# A minibinder's interface with immunity protein 26

The target is immunity protein 26 of a polymorphic toxin system from Polyangium.

Target sequence: MRGRKDRIGNIIRIKIDDNTFAYGRVIDSGFLEFYDPKIAANESGDGWRELAGSKPIFTLSVHKSWKKNENWVVVGNEPRDVPAIPSQFMQNIADPSDIKIIDSAGQARPASIEEVQGIERLAVWEDNHVEDRLRDHLVGRPNVWVEQLKPKRPS

Starting binder: MTVEEMKEDIKRQFEKVEGLAERLGEEDLYKYVKRFVEEFLEKEDPTKIEYYMIADLLGQALGLLMEEERKRRR

The predicted pose of the binder on its target:
Amino acid sequence: MRGRKDRIGNIIRIKIDDNTFAYGRVIDSGFLEFYDPKIAANESGDGWRELAGSKPIFTLSVHKSWKKNENWVVVGNEPRDVPAIPSQFMQNIADPSDIKIIDSAGQARPASIEEVQGIERLAVWEDNHVEDRLRDHLVGRPNVWVEQLKPKRPS
Amino acid sequence: MTVEEMKEDIKRQFEKVEGLAERLGEEDLYKYVKRFVEEFLEKEDPTKIEYYMIADLLGQALGLLMEEERKRRR
Repeated sequence: MRGRKDRIGNIIRIKIDDNTFAYGRVIDSGFLEFYDPKIAANESGDGWRELAGSKPIFTLSVHKSWKKNENWVVVGNEPRDVPAIPSQFMQNIADPSDIKIIDSAGQARPASIEEVQGIERLAVWEDNHVEDRLRDHLVGRPNVWVEQLKPKRPS
Repeated sequence: MTVEEMKEDIKRQFEKVEGLAERLGEEDLYKYVKRFVEEFLEKEDPTKIEYYMIADLLGQALGLLMEEERKRRR
């Protein structure tokens, strides 16, 4: 039986523009790490393996719709040294000082708003919004979804 | 927290979002949130991370609806 598109270690090539690709790797159920789209990979060889060893620019939970997206194509598999899901935050809207960090095991702990700077919000990204974020990163532009997901300061 | 407890909690939170969205006519937000909630509830063995993702989504949706309600009263 052929491996699933979401098999851990799968390297995913993502078409983000007519002439531009980005790359990611499946690291867990529903989670992908994404590499800097400014770094080219040799698609005719094992160039993507060097990308899989590089530091990702972000790691996101992505809605399962990415598996049906024609712009998202499996191009290889590198299952070695796949990291754990990074910690993510959540924030209680009714009490914005109530911020938690959720680790890879699903364990929650209290955190300050300063502590969660640079940590992803615990959210599921639509595949087209990930494409937007990759395009924004390529040109150094702020991403609207990142801005919407930032922790809200208590008043 | 058991799978059953996680699902019951998500249902309760969704009912709050559904009620307020209906009162305000916020159909697009309702449909978006409903899709994620239904997908979660269909899972046989959801993880704690998946539960927290849906809980945070519901909290954000409720917050947006409450702010819209306040704006309309002004």

All structures and binding outcomes here come from computation; none is measured.

## The nonpolar patch and its polar edges

I49R/D56Y in the binder is expected to lower affinity for the target sharply. In the parent sequence, helix 3 sets I49 against target F31 and S104, while D56 pairs with target R121 and hydrogen-bonds to the Q91 backbone. The mutant has no reliable placement, perhaps because it brings charge to a nonpolar contact and removes a salt bridge.

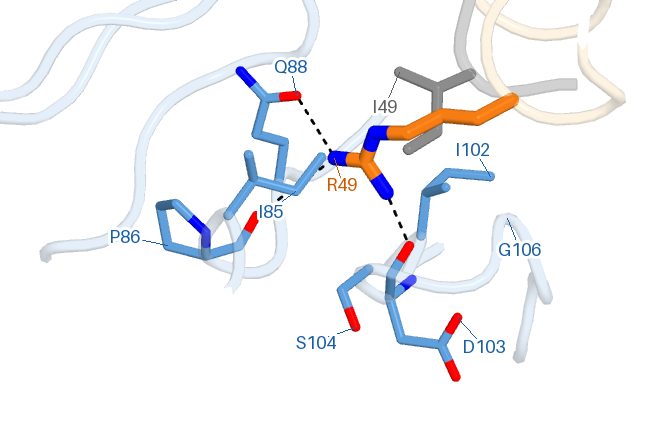
I49R near target I85, I102 and S104, with the old side chain gray, the new one orange and target residues blue. Each close-up shows one of several predicted models, with close polar atoms joined by dashes; the text follows the consensus of the predictions, so the two can differ.

For D45E/M53R, the predicted verdict is a severely impaired binder. Loop residue D45 has no lasting target contact, whereas M53, on helix 3, nestles among target F31, S61, L122 and V124. Burying arginine there is the likelier problem, though the mutant's position is too uncertain to tell.

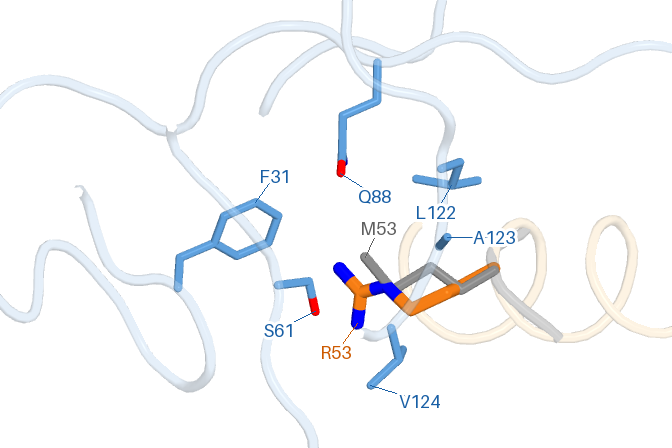
M53R among target F31, S61, L122 and V124.

The binder is altered by Y32V/E39H, and its modelled grip is greatly loosened. On helix 2, Y32 only grazes target E126, while E39 rests against target H63 and hydrogen-bonds to it. Histidine may reproduce that bond poorly, but no dependable complex emerges to show it.

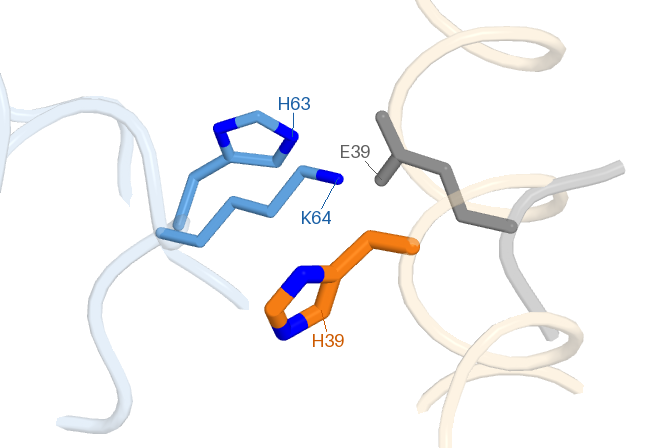
E39H beside target H63 and K64.

M53Y is flagged for a possible large loss of affinity. This change alone leaves the model unable to place the binder with confidence. Methionine can bend to fit between target F31, L122 and V124, where a rigid, wider ring probably cannot.

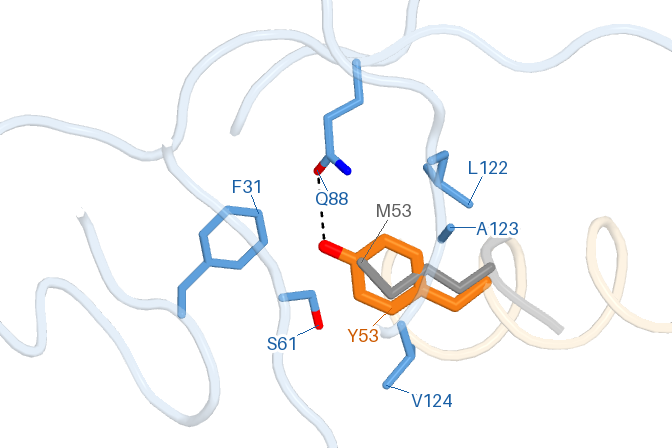
M53Y among target F31, L122 and V124.

The computed outcome for E39Q/Y52Q, compared with the parent sequence, is a heavy loss. The mutant neutralizes the partner of target H63 and removes a helix 3 ring that lies against target M90, I102, A108 and L122. Glutamine would cover that greasy surface poorly, although no credible pose is available for inspection.

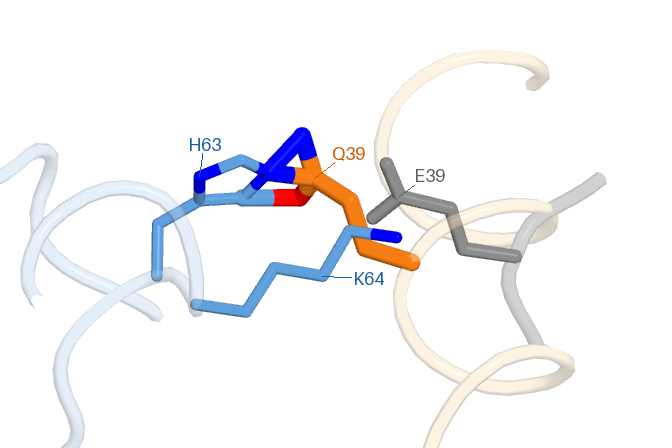
E39Q beside target H63 and K64.

## The surroundings of target R121 and H63

Q60K presumably makes the binder far inferior to the parent sequence in predicted binding. Q60, farther along helix 3, leans on target R121. Lysine would set one positive charge beside another, which may explain why the model finds no settled arrangement.

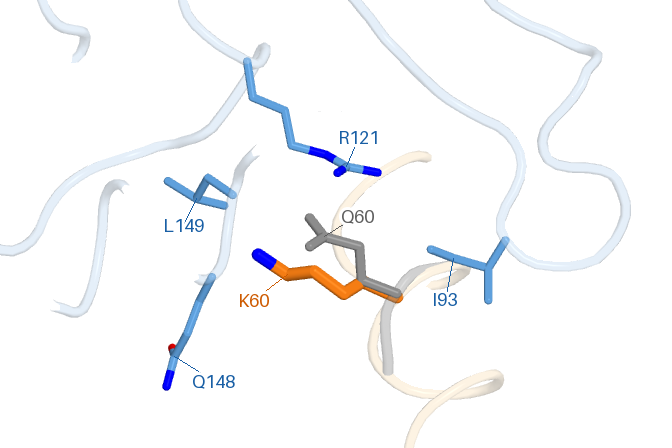
Q60K near target R121, Q148 and L149.

F36L/E39S is expected to lower affinity. On helix 2, L36 touches target H63 and V124 as phenylalanine does. S39 retains the hydrogen bond to H63 but no longer packs against it, and binder E42 gains a salt bridge to target K64. The lost packing or charge at position 39 may outweigh that gain, but the two changes are not separated.

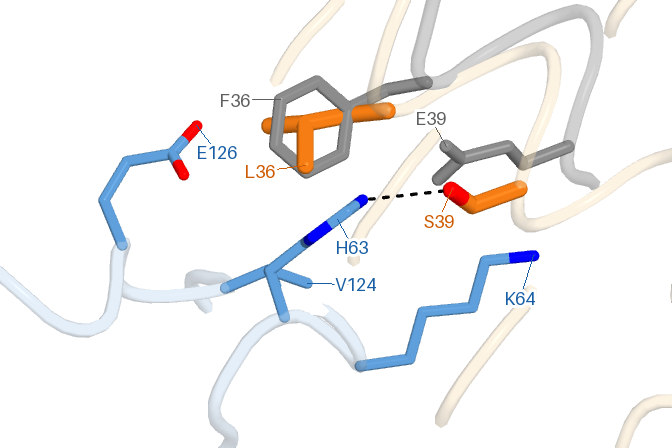
F36L/E39S near target H63, K64 and V124.

Y52M/Q60Y receives a predicted verdict of badly impaired binding. It takes the broad ring away from target M90 and I102 and installs a bulky one beside target R121. Either could spoil the fit, and the resulting placement is unreliable.

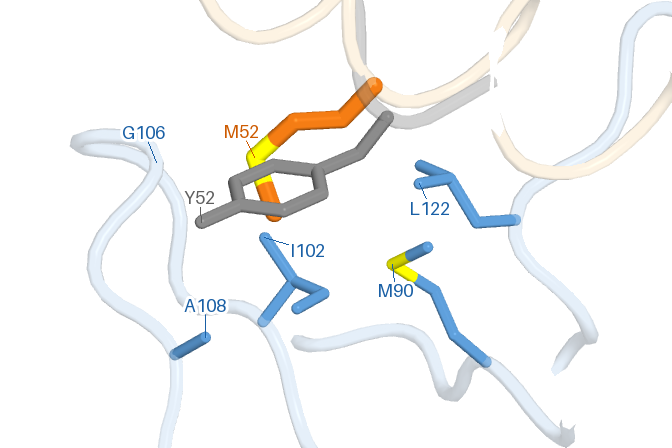
Y52M near target M90, I102 and L122.

With I49A/Q60S, the computed grip becomes much looser. Both side chains shorten, probably pulling back from target F31 and R121, respectively. The model cannot seat this mutant convincingly.

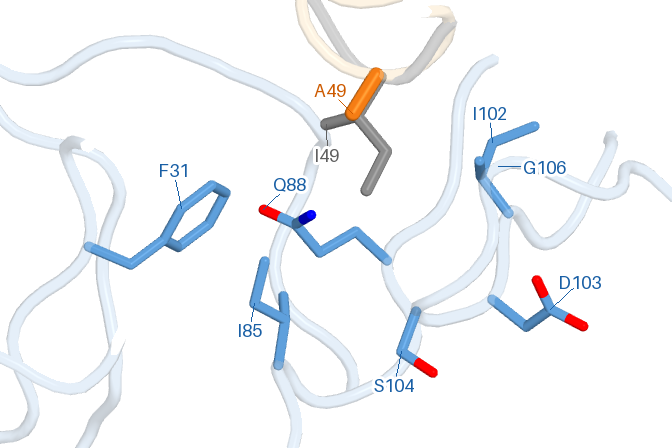
I49A laid onto the parent's pose, near target F31, I85 and S104.

R35Y/Y52M carries a flag for a possible steep drop in affinity. Tyrosine cannot replace the salt bridge from helix 2 residue R35 to target E126, and no trustworthy complex forms in the model. Both mutants containing Y52M fare poorly, which suggests the ring matters, though neither tests it alone.

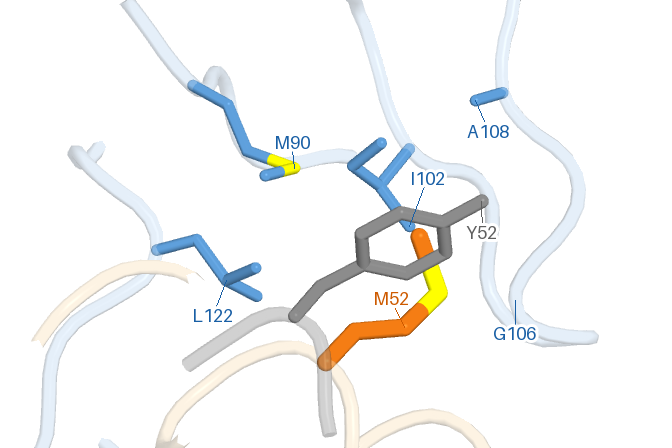
Y52M beside target M90, I102 and A108.

For E39D/D56I, the predicted result is a large loss relative to the parent sequence. Aspartate keeps the charge near target H63 with less reach, while isoleucine can neither pair with target R121 nor hydrogen-bond through its side chain to the Q91 backbone. The second change seems more disruptive, but the pose is unresolved.

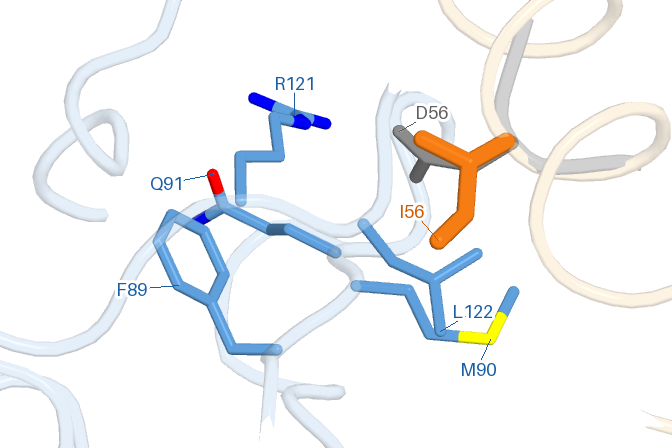
D56I laid onto the parent's pose, near target M90, Q91 and R121.

F36R/D56N is modelled as far inferior to the parent sequence. R36 keeps contact with target V124 but leaves H63. N56 still touches target M90, yet trades the Q91 backbone bond for one to the L122 backbone and loses the salt bridge. Binder Q60 also parts from target R121, suggesting that the acid helps organize this region.

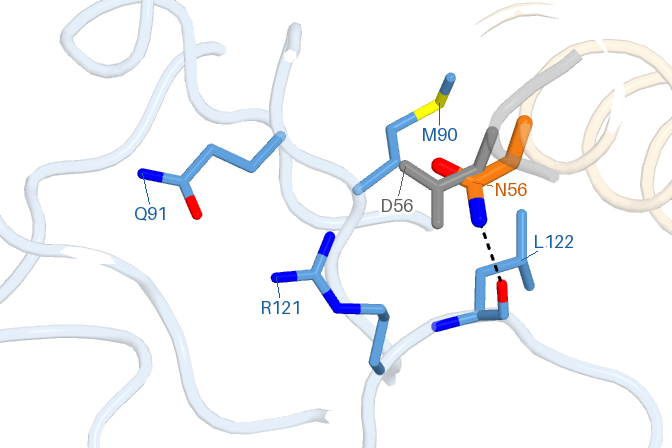
D56N near target M90, Q91, R121 and L122.

## Helix 3 along target F31 and L122

I49L/D56E is expected to raise affinity. L49 stays on target F31 and exchanges S104 for the more hydrophobic I85. E56 preserves the M90 contact, Q91 backbone bond and R121 salt bridge, while its longer chain also reaches target L122. Both changes plausibly add nonpolar contact without sacrificing polar bonds. This mutant becomes the parent sequence.

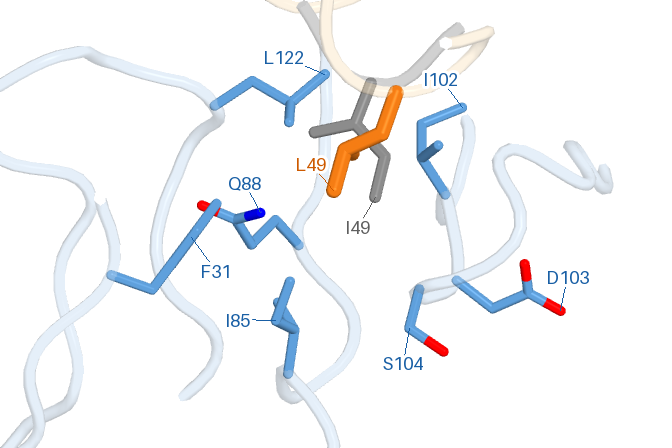
I49L near target F31, I85 and S104.

## Helix 2 and its neighbors on helix 3

The computed verdict on R35A/F36S is a greatly impaired binder. The shortened side chains give up the salt bridge to target E126 and the packing on H63 and V124. Binder E39 and E56 also lose their hydrogen bonds, and M53 leaves target S61, so this part of helix 2 appears to steady the wider interface.

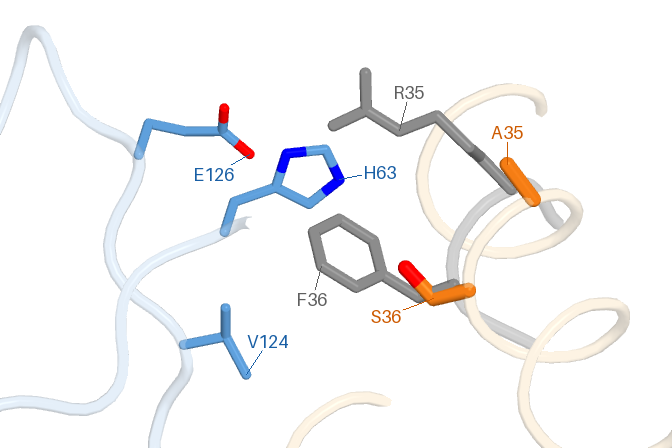
R35A/F36S near target H63, V124 and E126.

E39P/E56P drastically loosens the modelled grip. The acids that bond to target H63, Q91 and R121 disappear, and proline, lacking a backbone amide hydrogen, probably distorts both helices. No well-defined binding position remains.

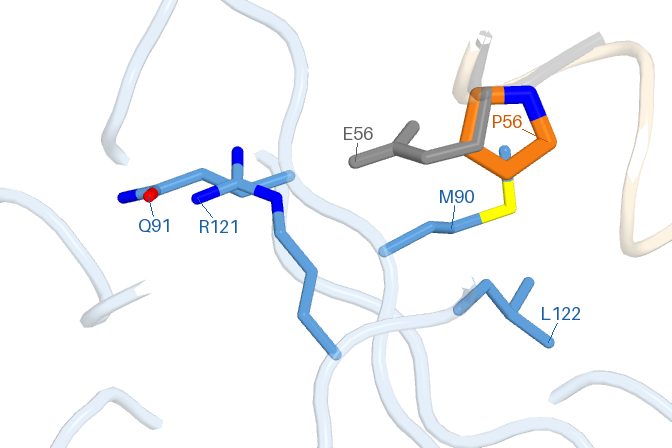
E56P laid onto the parent's pose, near target M90, Q91 and R121.

Y32R/L57T is flagged for a possible affinity gain. R32 only brushes target E126, and T57, on helix 3, makes a faint new contact with target V124. Elsewhere, binder L49 picks up target S104 and Q60 gains a hydrogen bond to R121. The slight direct contacts explain little, so the benefit may be indirect. The mutant is carried forward as the parent sequence.

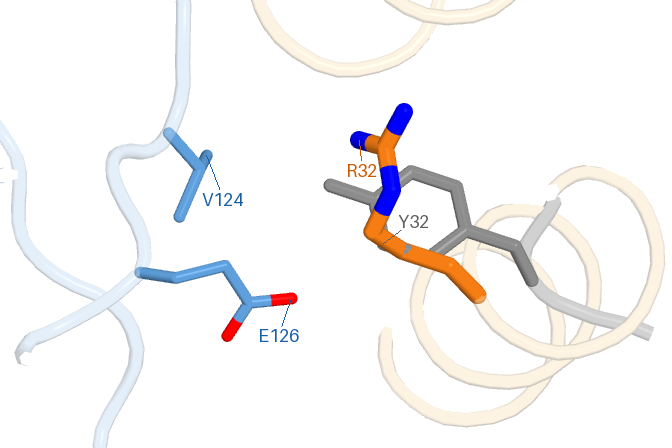
Y32R near target V124 and E126.

The predicted outcome for F36L, set against the parent sequence, is a gain. Leucine keeps target V124 and gives up H63, so added contact is not the explanation. Its earlier loss alongside E39S may reflect the serine or the different surrounding sequence. F36L joins the parent sequence.

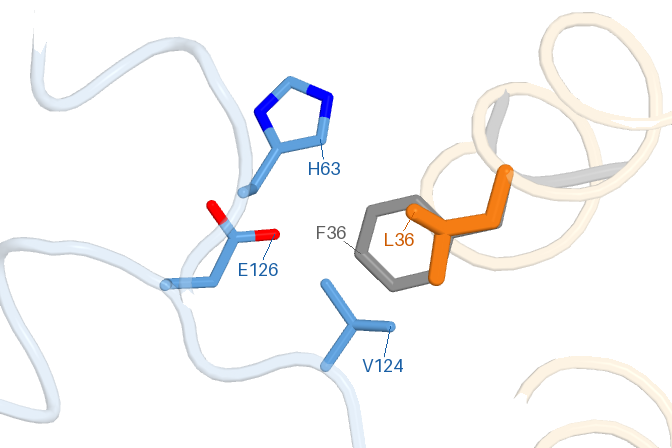
F36L near target H63, V124 and E126.

E39D/Q60H presumably leaves predicted binding on par with the parent sequence. D39 keeps the bond to target H63 and adds a salt bridge to K64. H60 loses the hydrogen bond to target R121 but still packs there, touches Q148 and L149, and bonds to the Q148 backbone. Binder R32 settles against target E126, while M53 exchanges target L122 and V124 for S61. Gains and losses seem to cancel, and neither change is kept.

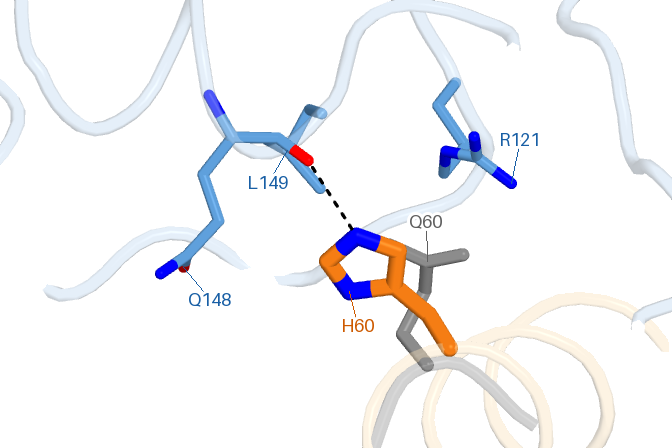
Q60H near target R121, Q148 and L149.

## The interface as a whole

The best design carries Y32R/F36L/I49L/D56E/L57T. It is predicted to bind far better than the starting binder, with a confidently modelled interface.

Final binder: MTVEEMKEDIKRQFEKVEGLAERLGEEDLYKRVKRLVEEFLEKEDPTKLEYYMIAETLGQALGLLMEEERKRRR

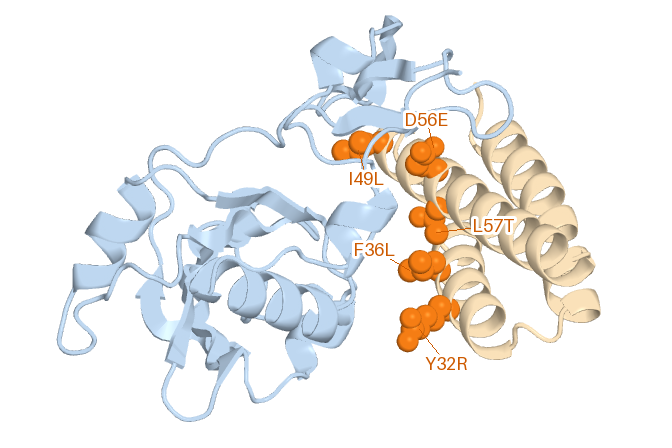
The final complex, with the target pale blue, the binder pale orange and side chains that differ from the start as orange spheres.

The predictions favor a nonpolar core on binder helix 3: leucine at 49 against target F31 and I85, tyrosine at 52 against M90 and I102, and flexible methionine at 53 against F31, L122 and V124. They also favor an acid at binder position 56, with glutamate in the best design, to engage target R121 and the Q91 backbone. Position 60 suits a neutral hydrogen-bonding residue such as glutamine, or possibly histidine.

On helix 2, the predictions favor arginine at 35 for target E126, leucine at 36 for V124, and an acid at 39 for H63. They weigh against tyrosine at 53 and lysine at 60. On the less direct evidence of paired changes, they also discourage charge in the nonpolar core, small replacements for the main contact residues, removal of the acid at 56, and proline within either helix.